Biochemist: Which surface of the target, a SnoaL-like protein, does this antibody Fv cover?

The target is: MSTARTVTLEELTRALRDAWDADTCAPEDRPAWSPQNPARGQCITTVLVVHDFLGGELVRGEVHVGGQQVDYHWWNRLADGTEIDLTREQFGADELVTGRQMVERPTGPHRVEREYERLSTRVLDRLDAADDPKTR

The starting binder is: VH: EVQLLESGGGLVQPGGSLRLTCATSGFTISSYDMSWVRQAPGKGLEWVSSYDSVEGDTYYADSVKGRFTISRDNSKSTLSLHMNSLRAEDSALYFCAKSGDEKLHGGAITSWGQGTLVTVSS VL: DIQMTQSPSTLSASVGDRVTITCRASQSIFFELAWYQQKPGKAPKLLIYTTTDLESGVPSRFSGSGSGTEFTLTISSLQPDDFATYYCQHDDGERRTFGQGTKVEIK

Computed backbone of the complex, before any changes:
């Protein structure tokens, strides 16, 4: 990407939504993933891709069902303070997101490295295809 | 109640083989990551091997790779560690370990057995 | 591979003291950092998972914190039951790595 243009949040969001699949979600969520809820299990891989393009901080919260914590949730906070939660739609009405903790992005290996790499590659391919004059 | 009971330890000569077995109850063994962790006398904890619950992948510490094999039998609710080409530095108390819910515990070990002792000496 | 280095190796303290144990990662890591307590002749016991979360049944005087390469376990007011060896552990999805341990002894 020797001469990349600025990617808008709208373009990035579209590329992400088109790229989500069973193999881009957290491994433990893969069995529950479906085309009817393409955001399910995508929060941790999505925040890493968003961070690649837009920087900022990673935010971690808790997911509660019936007053008991059942999971964590991740989203992004941009430098201007705007919070972006592209995968919030994965949750039903009974899944409540609470709490917030700012987390620095790691440089070492992590549990979702392979899934993140797949998502990142697909997003880049889709953004490159959108820039091709023949497809505009 | 989660229970983990290791067996199969003993005295073995260098170059020998041994099979450790962990009998489990109180949970579905295929739903959680399972591990072997060892501790030499007077030393710290050392991870040996894990069996991943989601995809069934197996992982090994470099010190045992190629010599040890982890396996799981879902119908018998057992975890096993086949140890070949044993060395003096493999002498340790071997713990069977169950990780918690991956969504909540992030791979942390929530239950441990009491261990089975392996002694490798001539 | 990520190395986990604990400090101090041994810590002498009195009942009622605030105790802090540090775990340093050789590379910046995510949130999957756990703390275990082990007493002689016993299996380890989980105290803290995902850096800050207290395991059920663990007293609230235990807390965890940290990010990046430096993580801490704190005992706010040391009790007689807390004299033990403590281990941090990181999980990168494939490997689990333990620190070498910190022994907390009576002063």

Structural biologist: It covers an acidic helical patch at target Glu28 and Asp29, strands bearing Tyr72 and Trp74, and a loop running from Glu104 to Arg111. Every structure and binding outcome here is computed, not measured. HC and LC mark the binder's heavy and light chains, each numbered sequentially.

Biochemist: The first design combines LC p.Glu32Tyr and LC p.Asp92Phe. The glutamate forms a salt bridge with target Arg111, and the aspartate bonds to it backbone to backbone. Does the pair disrupt association?

Structural biologist: Yes, predicted association is severely disrupted, so the start remains the working design. No reliable bound arrangement emerges. Losing the salt bridge may be responsible, but the substitutions are not separated.

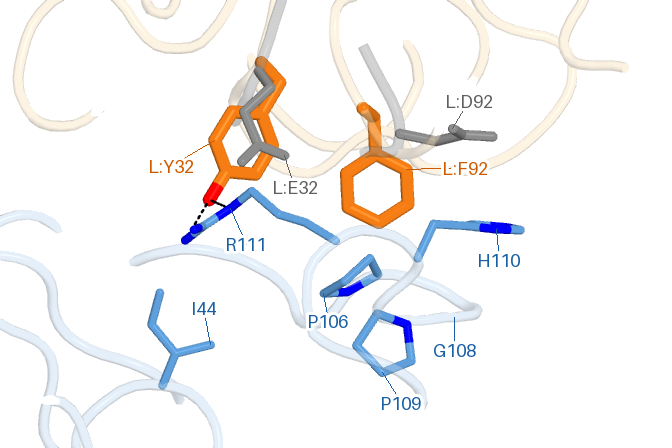
LC p.Asp92Phe and p.Glu32Tyr near target Pro109, His110 and Arg111, with old side chains gray, new ones orange and target residues blue. These views use one predicted model apiece and draw its polar contacts as dashes; the description keeps to bonds found in a majority of the models.

Biochemist: HC Leu104 lies against target Gln69, Val70 and Asp71, while LC Tyr49 grazes target Tyr72. Is weaker binding expected with HC p.Leu104Ile plus LC p.Tyr49Asn?

Structural biologist: No, comparable binding is expected, and neither is kept. Isoleucine retains target Gln69 and Val70, and asparagine makes no lasting contact. New hydrogen bonding between LC Ser28 and target Thr107 may offset the losses.

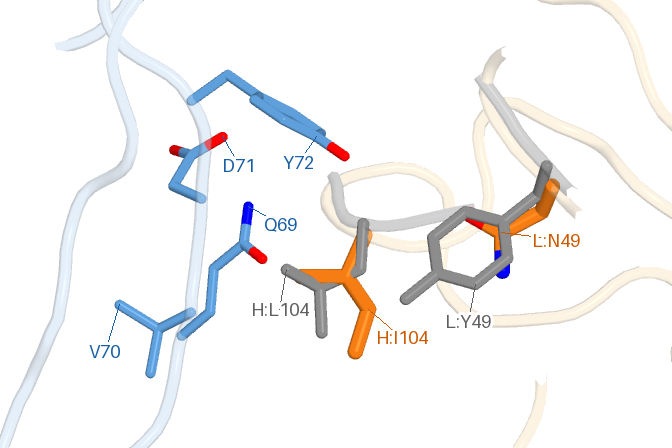
HC p.Leu104Ile and LC p.Tyr49Asn beside target Gln69 through Tyr72.

Biochemist: Returning to the acidic residues that hold target Arg111, should LC p.Glu32Trp with LC p.Asp92Tyr be considered a downgrade?

Structural biologist: Yes, a predicted downgrade. The tyrosine meets target Pro106, Pro109 and His110, but the tryptophan finds no stable partner, and LC contacts with target Gly108 disappear. The added packing apparently cannot replace these and the salt bridge.

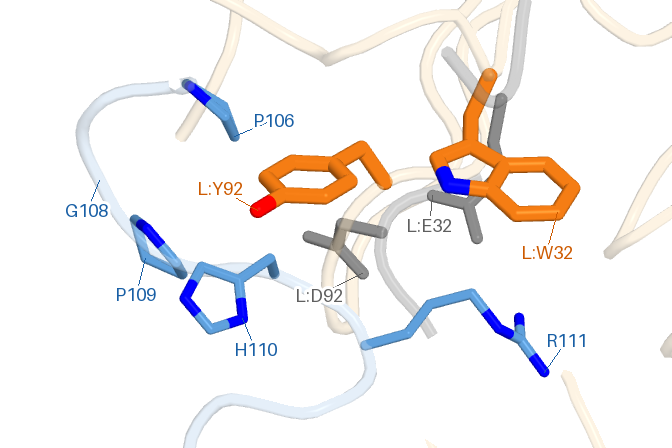
LC p.Asp92Tyr and p.Glu32Trp near target Pro106, Pro109, His110 and Arg111.

Biochemist: Is it correct that LC p.Glu32Lys alone, changing that salt-bridge partner of target Arg111, outperforms the working design?

Structural biologist: No, it is predicted to underperform badly, with no dependable binding geometry. Lysine probably turns attraction to the arginine into repulsion.

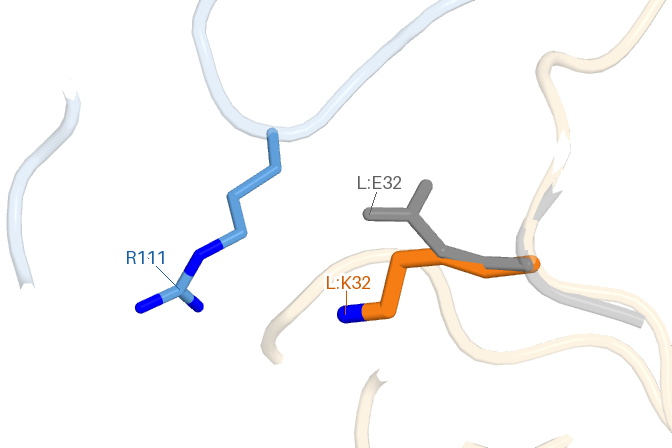
LC p.Glu32Lys with target Arg111.

Biochemist: LC Asp53, in CDR-L2, hydrogen-bonds to target Tyr72. Does LC p.Asp53Ser disrupt association?

Structural biologist: No, predicted association is promoted, and this becomes the working design. Serine keeps the bond, LC Thr52 gains hydrogen bonds to target Arg60 and Gln101, and HC Leu104 settles against target Tyr72. A small, neutral side chain may let the loop sit closer.

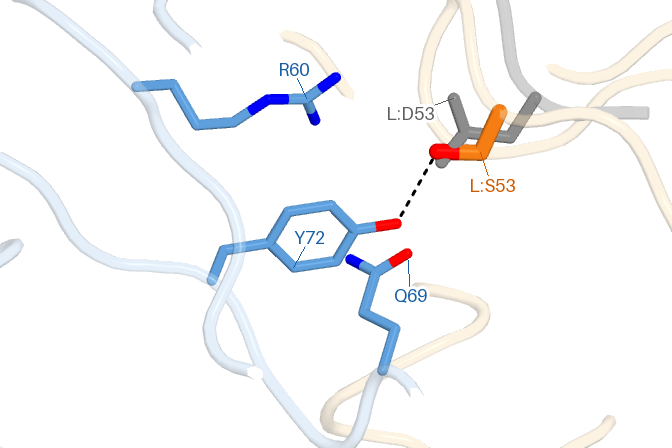
LC p.Asp53Ser among target Arg60, Gln69 and Tyr72.

Biochemist: LC p.Thr52Ser changes that threonine, and LC p.Glu32Tyr replaces the glutamate paired with target Arg111. Are they together expected to bind less well than the working design?

Structural biologist: Yes, weaker binding is predicted. Serine only brushes target Arg60 and Gln101. Tyrosine rests on target Arg111, which now pairs with LC Asp91, evidently without making up the difference. Either substitution could carry the cost.

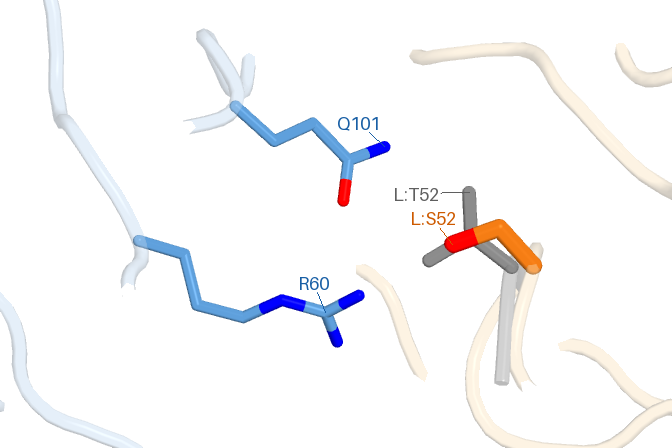
LC p.Thr52Ser with target Arg60 and Gln101.

Biochemist: LC Ile29 and framework residue LC Tyr49 only skim target Pro106 and Tyr72, respectively. Is LC p.Ile29Asn with LC p.Tyr49Pro a downgrade?

Structural biologist: Yes, a large predicted downgrade. Asparagine still skims target Pro106, the new proline has no persistent contact, and HC Leu104 loses its packing and backbone hydrogen bond with target Tyr72. Either original residue may help shape the binding loops.

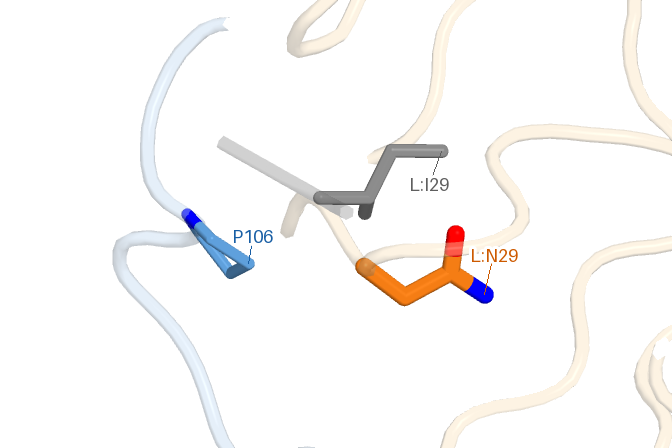
LC p.Ile29Asn beside target Pro106.

Biochemist: HC Val54, in CDR-H2, now scarcely reaches target Pro27. Does HC p.Val54Ile outperform the working design?

Structural biologist: No, predicted performance is on par, so valine stays. Isoleucine rests against target Pro27 and Glu28, while LC Thr52 loses its bond to target Gln101. These effects may cancel.

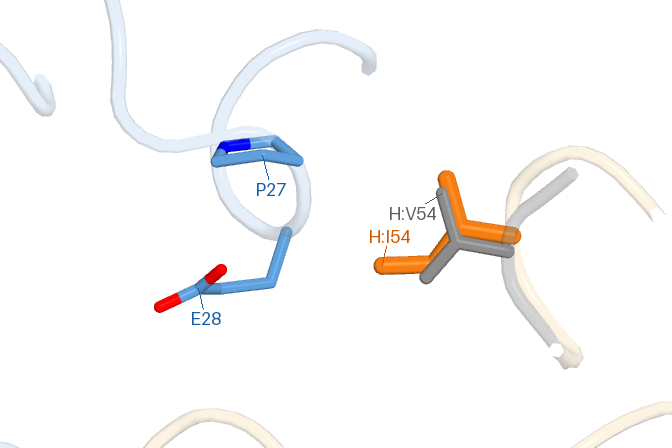
HC p.Val54Ile beside target Pro27 and Glu28.

Biochemist: HC Lys103, in CDR-H3, lies along target Glu28 and Asp71 and forms a salt bridge with Asp29. Does HC p.Lys103Ile disrupt association?

Structural biologist: Yes, modelled association suffers. Isoleucine preserves the packing but loses the salt bridge, suggesting that this acidic patch needs a positive charge as well as bulk.

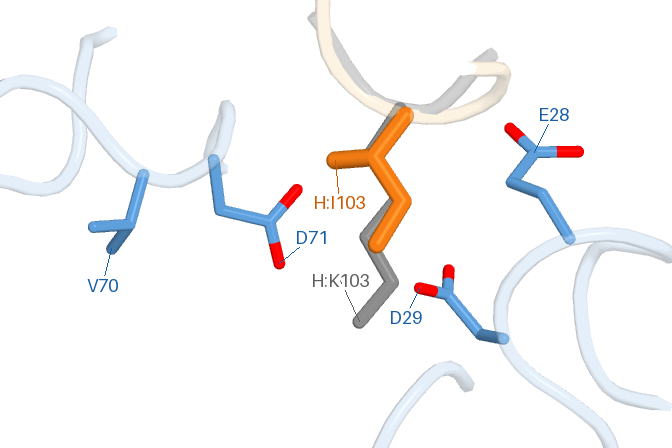
HC p.Lys103Ile among target Glu28, Asp29, Val70 and Asp71.

Biochemist: LC Phe30, in CDR-L1, nestles among target Ile44, Leu58, Trp74, Val103, Pro106 and His110. Would one expect LC p.Phe30Trp to bind less well?

Structural biologist: No, comparable binding is expected, and phenylalanine stays. Tryptophan gains target Leu48 but gives up Val103. This largely hydrophobic pocket seems to accept either aromatic group without rewarding extra size.

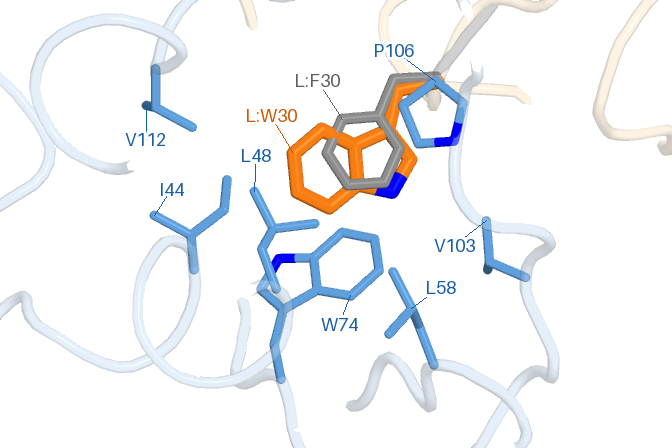
LC p.Phe30Trp among target Ile44, Leu48, Leu58, Trp74 and Val103.

Biochemist: Should LC p.Tyr49Phe, at that glancing contact with target Tyr72, count as a downgrade?

Structural biologist: No, the prediction is essentially a lateral move, and it is not adopted. Phenylalanine touches just as lightly, so the hydroxyl appears dispensable.

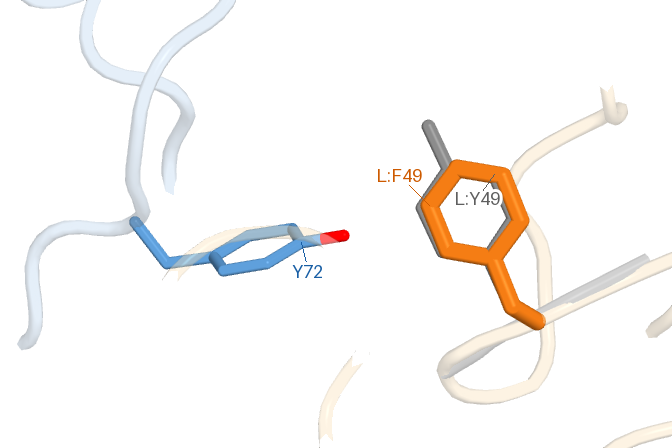
LC p.Tyr49Phe beside target Tyr72.

Biochemist: LC Ser28 contacts target Pro106 and Thr107 and bonds to Gly108 through the backbone. Does LC p.Ser28Tyr, with LC p.Tyr49Glu beside target Tyr72, outperform the working design?

Structural biologist: No, it is predicted to fall far short. The new tyrosine adds packing with target Glu104 and backbone bonding with Thr107, but the glutamate makes no stable contact, and HC Leu104 loses target Tyr72. That echoes the design with proline at LC 49, implicating this position without isolating it.

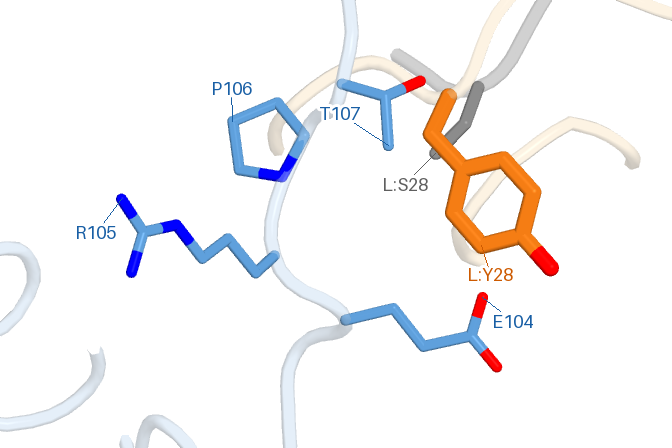
LC p.Ser28Tyr along target Glu104 through Thr107.

Biochemist: Does LC p.Tyr49Asp alone, replacing the ring that grazes target Tyr72, disrupt association?

Structural biologist: Yes, predicted association weakens. Aspartate has no settled contact, HC Leu104 again loses target Tyr72, and LC Thr52 loses its bond to target Arg60. Since asparagine is tolerated in an earlier pairing, negative charge may disturb these neighbors more than removing the ring does.

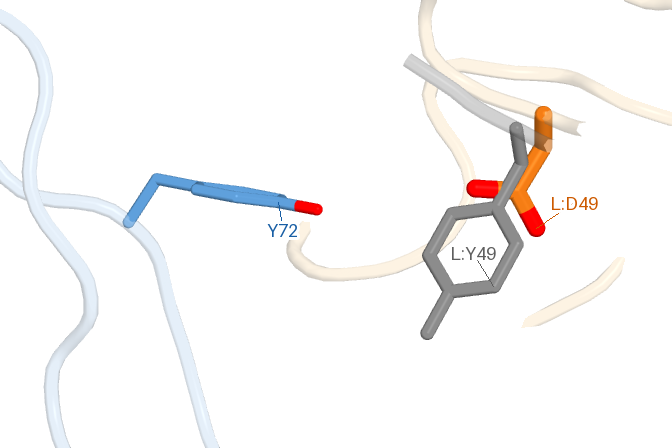
LC p.Tyr49Asp beside target Tyr72.

Biochemist: Is weaker binding expected from LC p.Ser28Arg, where serine meets target Pro106, Thr107 and Gly108?

Structural biologist: No, better binding is predicted, and it joins the working design. Arginine keeps the packing, hydrogen-bonds to the backbone of target Arg105, and bonds through its own backbone to target Thr107. Its reach, and perhaps its charge near target Glu104, likely suit this loop.

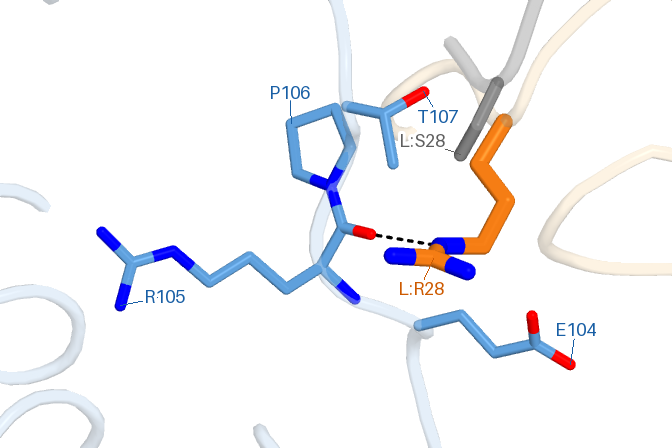
LC p.Ser28Arg along target Glu104 through Thr107.

Biochemist: HC Glu102 sits against the like-charged target Glu28. Is HC p.Glu102Leu a downgrade when combined with LC p.Arg28Glu, which replaces the arginine gripping target Arg105 through Thr107?

Structural biologist: Yes, a steep predicted downgrade. Leucine still contacts target Glu28 without the charge conflict, but the new glutamate loses the bond to target Arg105 while bonding to Thr107 and Gly108. Charge reversal near target Glu104 is a plausible cause, though the leucine may contribute.

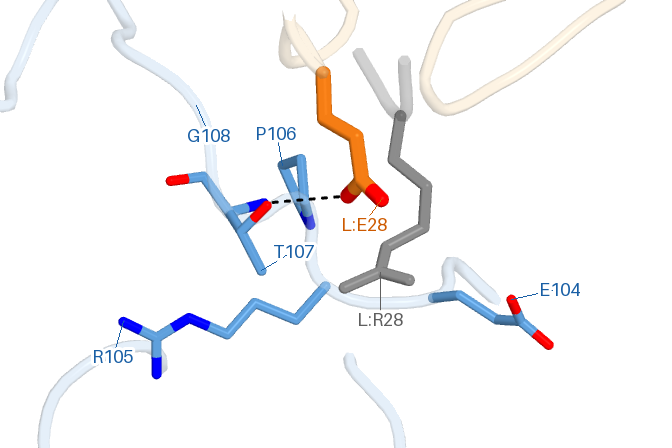
LC p.Arg28Glu along target Glu104 through Gly108.

Biochemist: HC Asp101 only brushes target Val70. Is it correct that HC p.Asp101Gly, with LC p.Arg28Ser at that same loop contact, outperforms the working design?

Structural biologist: No, it is predicted to underperform. Glycine makes no consistent contact, and serine lacks the bond to target Arg105. Giving back the arginine's benefit could explain this, leaving the glycine's effect uncertain.

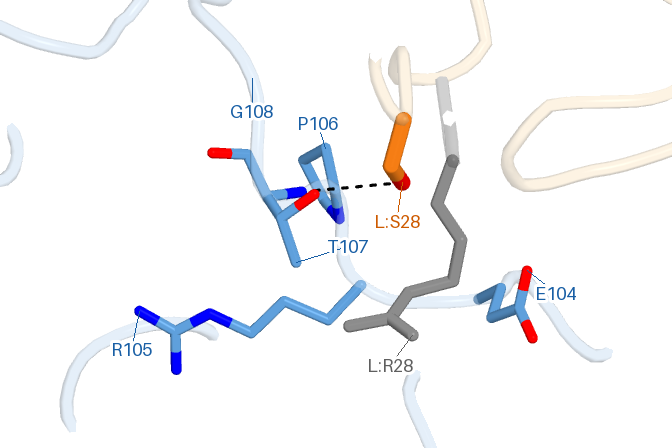
LC p.Arg28Ser along target Glu104 through Gly108.

Biochemist: LC Gln27 hydrogen-bonds to target Thr107 and the Gly108 backbone, and HC Glu102 still abuts target Glu28. Does HC p.Glu102Pro with LC p.Gln27Tyr disrupt association?

Structural biologist: No, predicted association is promoted, and both enter the working design. Proline hardly touches target Glu28, tyrosine lies over target Gly108 and Pro109, and LC Glu94 regains a salt bridge with target Arg114. Reduced repulsion and aromatic packing may both help, but neither can be credited alone.

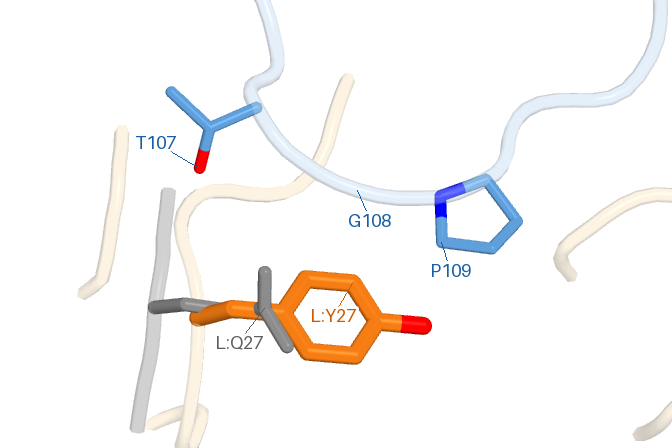
LC p.Gln27Tyr beside target Thr107, Gly108 and Pro109.

Biochemist: Which design is best overall?

Structural biologist: The one carrying HC p.Glu102Pro with LC p.Gln27Tyr, p.Ser28Arg and p.Asp53Ser. It is predicted to bind far better than the start, and its confidently modelled interface includes a salt bridge between LC Arg28 and target Glu104.

Its sequence is: VH: EVQLLESGGGLVQPGGSLRLTCATSGFTISSYDMSWVRQAPGKGLEWVSSYDSVEGDTYYADSVKGRFTISRDNSKSTLSLHMNSLRAEDSALYFCAKSGDPKLHGGAITSWGQGTLVTVSS VL: DIQMTQSPSTLSASVGDRVTITCRASYRIFFELAWYQQKPGKAPKLLIYTTTSLESGVPSRFSGSGSGTEFTLTISSLQPDDFATYYCQHDDGERRTFGQGTKVEIK

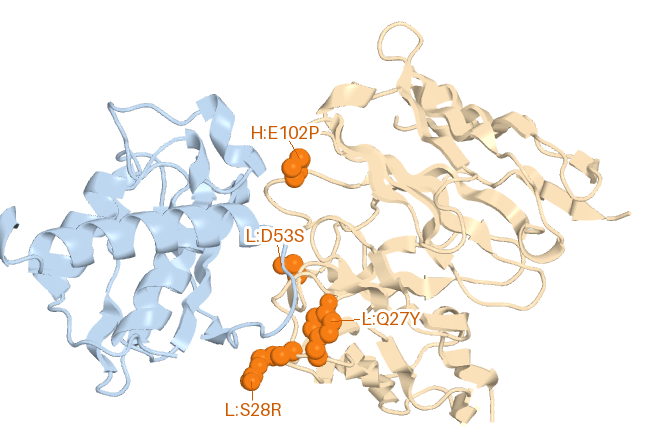
The whole final complex, with the target pale blue, the binder pale orange and side chains that differ from the start as orange spheres.

Biochemist: What does this target want from a binder?

Structural biologist: The predictions favor complementary charges around an aromatic anchor. That means glutamate at LC 32 for target Arg111, lysine at HC 103 for target Asp29, and arginine at LC 28 for target Glu104 and the adjoining backbone, with phenylalanine or tryptophan at LC 30 filling the hydrophobic pocket. Along the strands, they favor serine at LC 53, alongside a hydrogen-bonding threonine at LC 52 and an aliphatic residue at HC 104. Tyrosine at LC 27 and proline at HC 102 are favored as a pair.

They argue against lysine at LC 32, removing the charge at HC 103, and an acid at LC 49, where tyrosine or phenylalanine serves despite hardly touching the target. Aromatics at LC 32, glutamate at LC 28 and proline at LC 49 also look best avoided, although that evidence comes only from paired substitutions.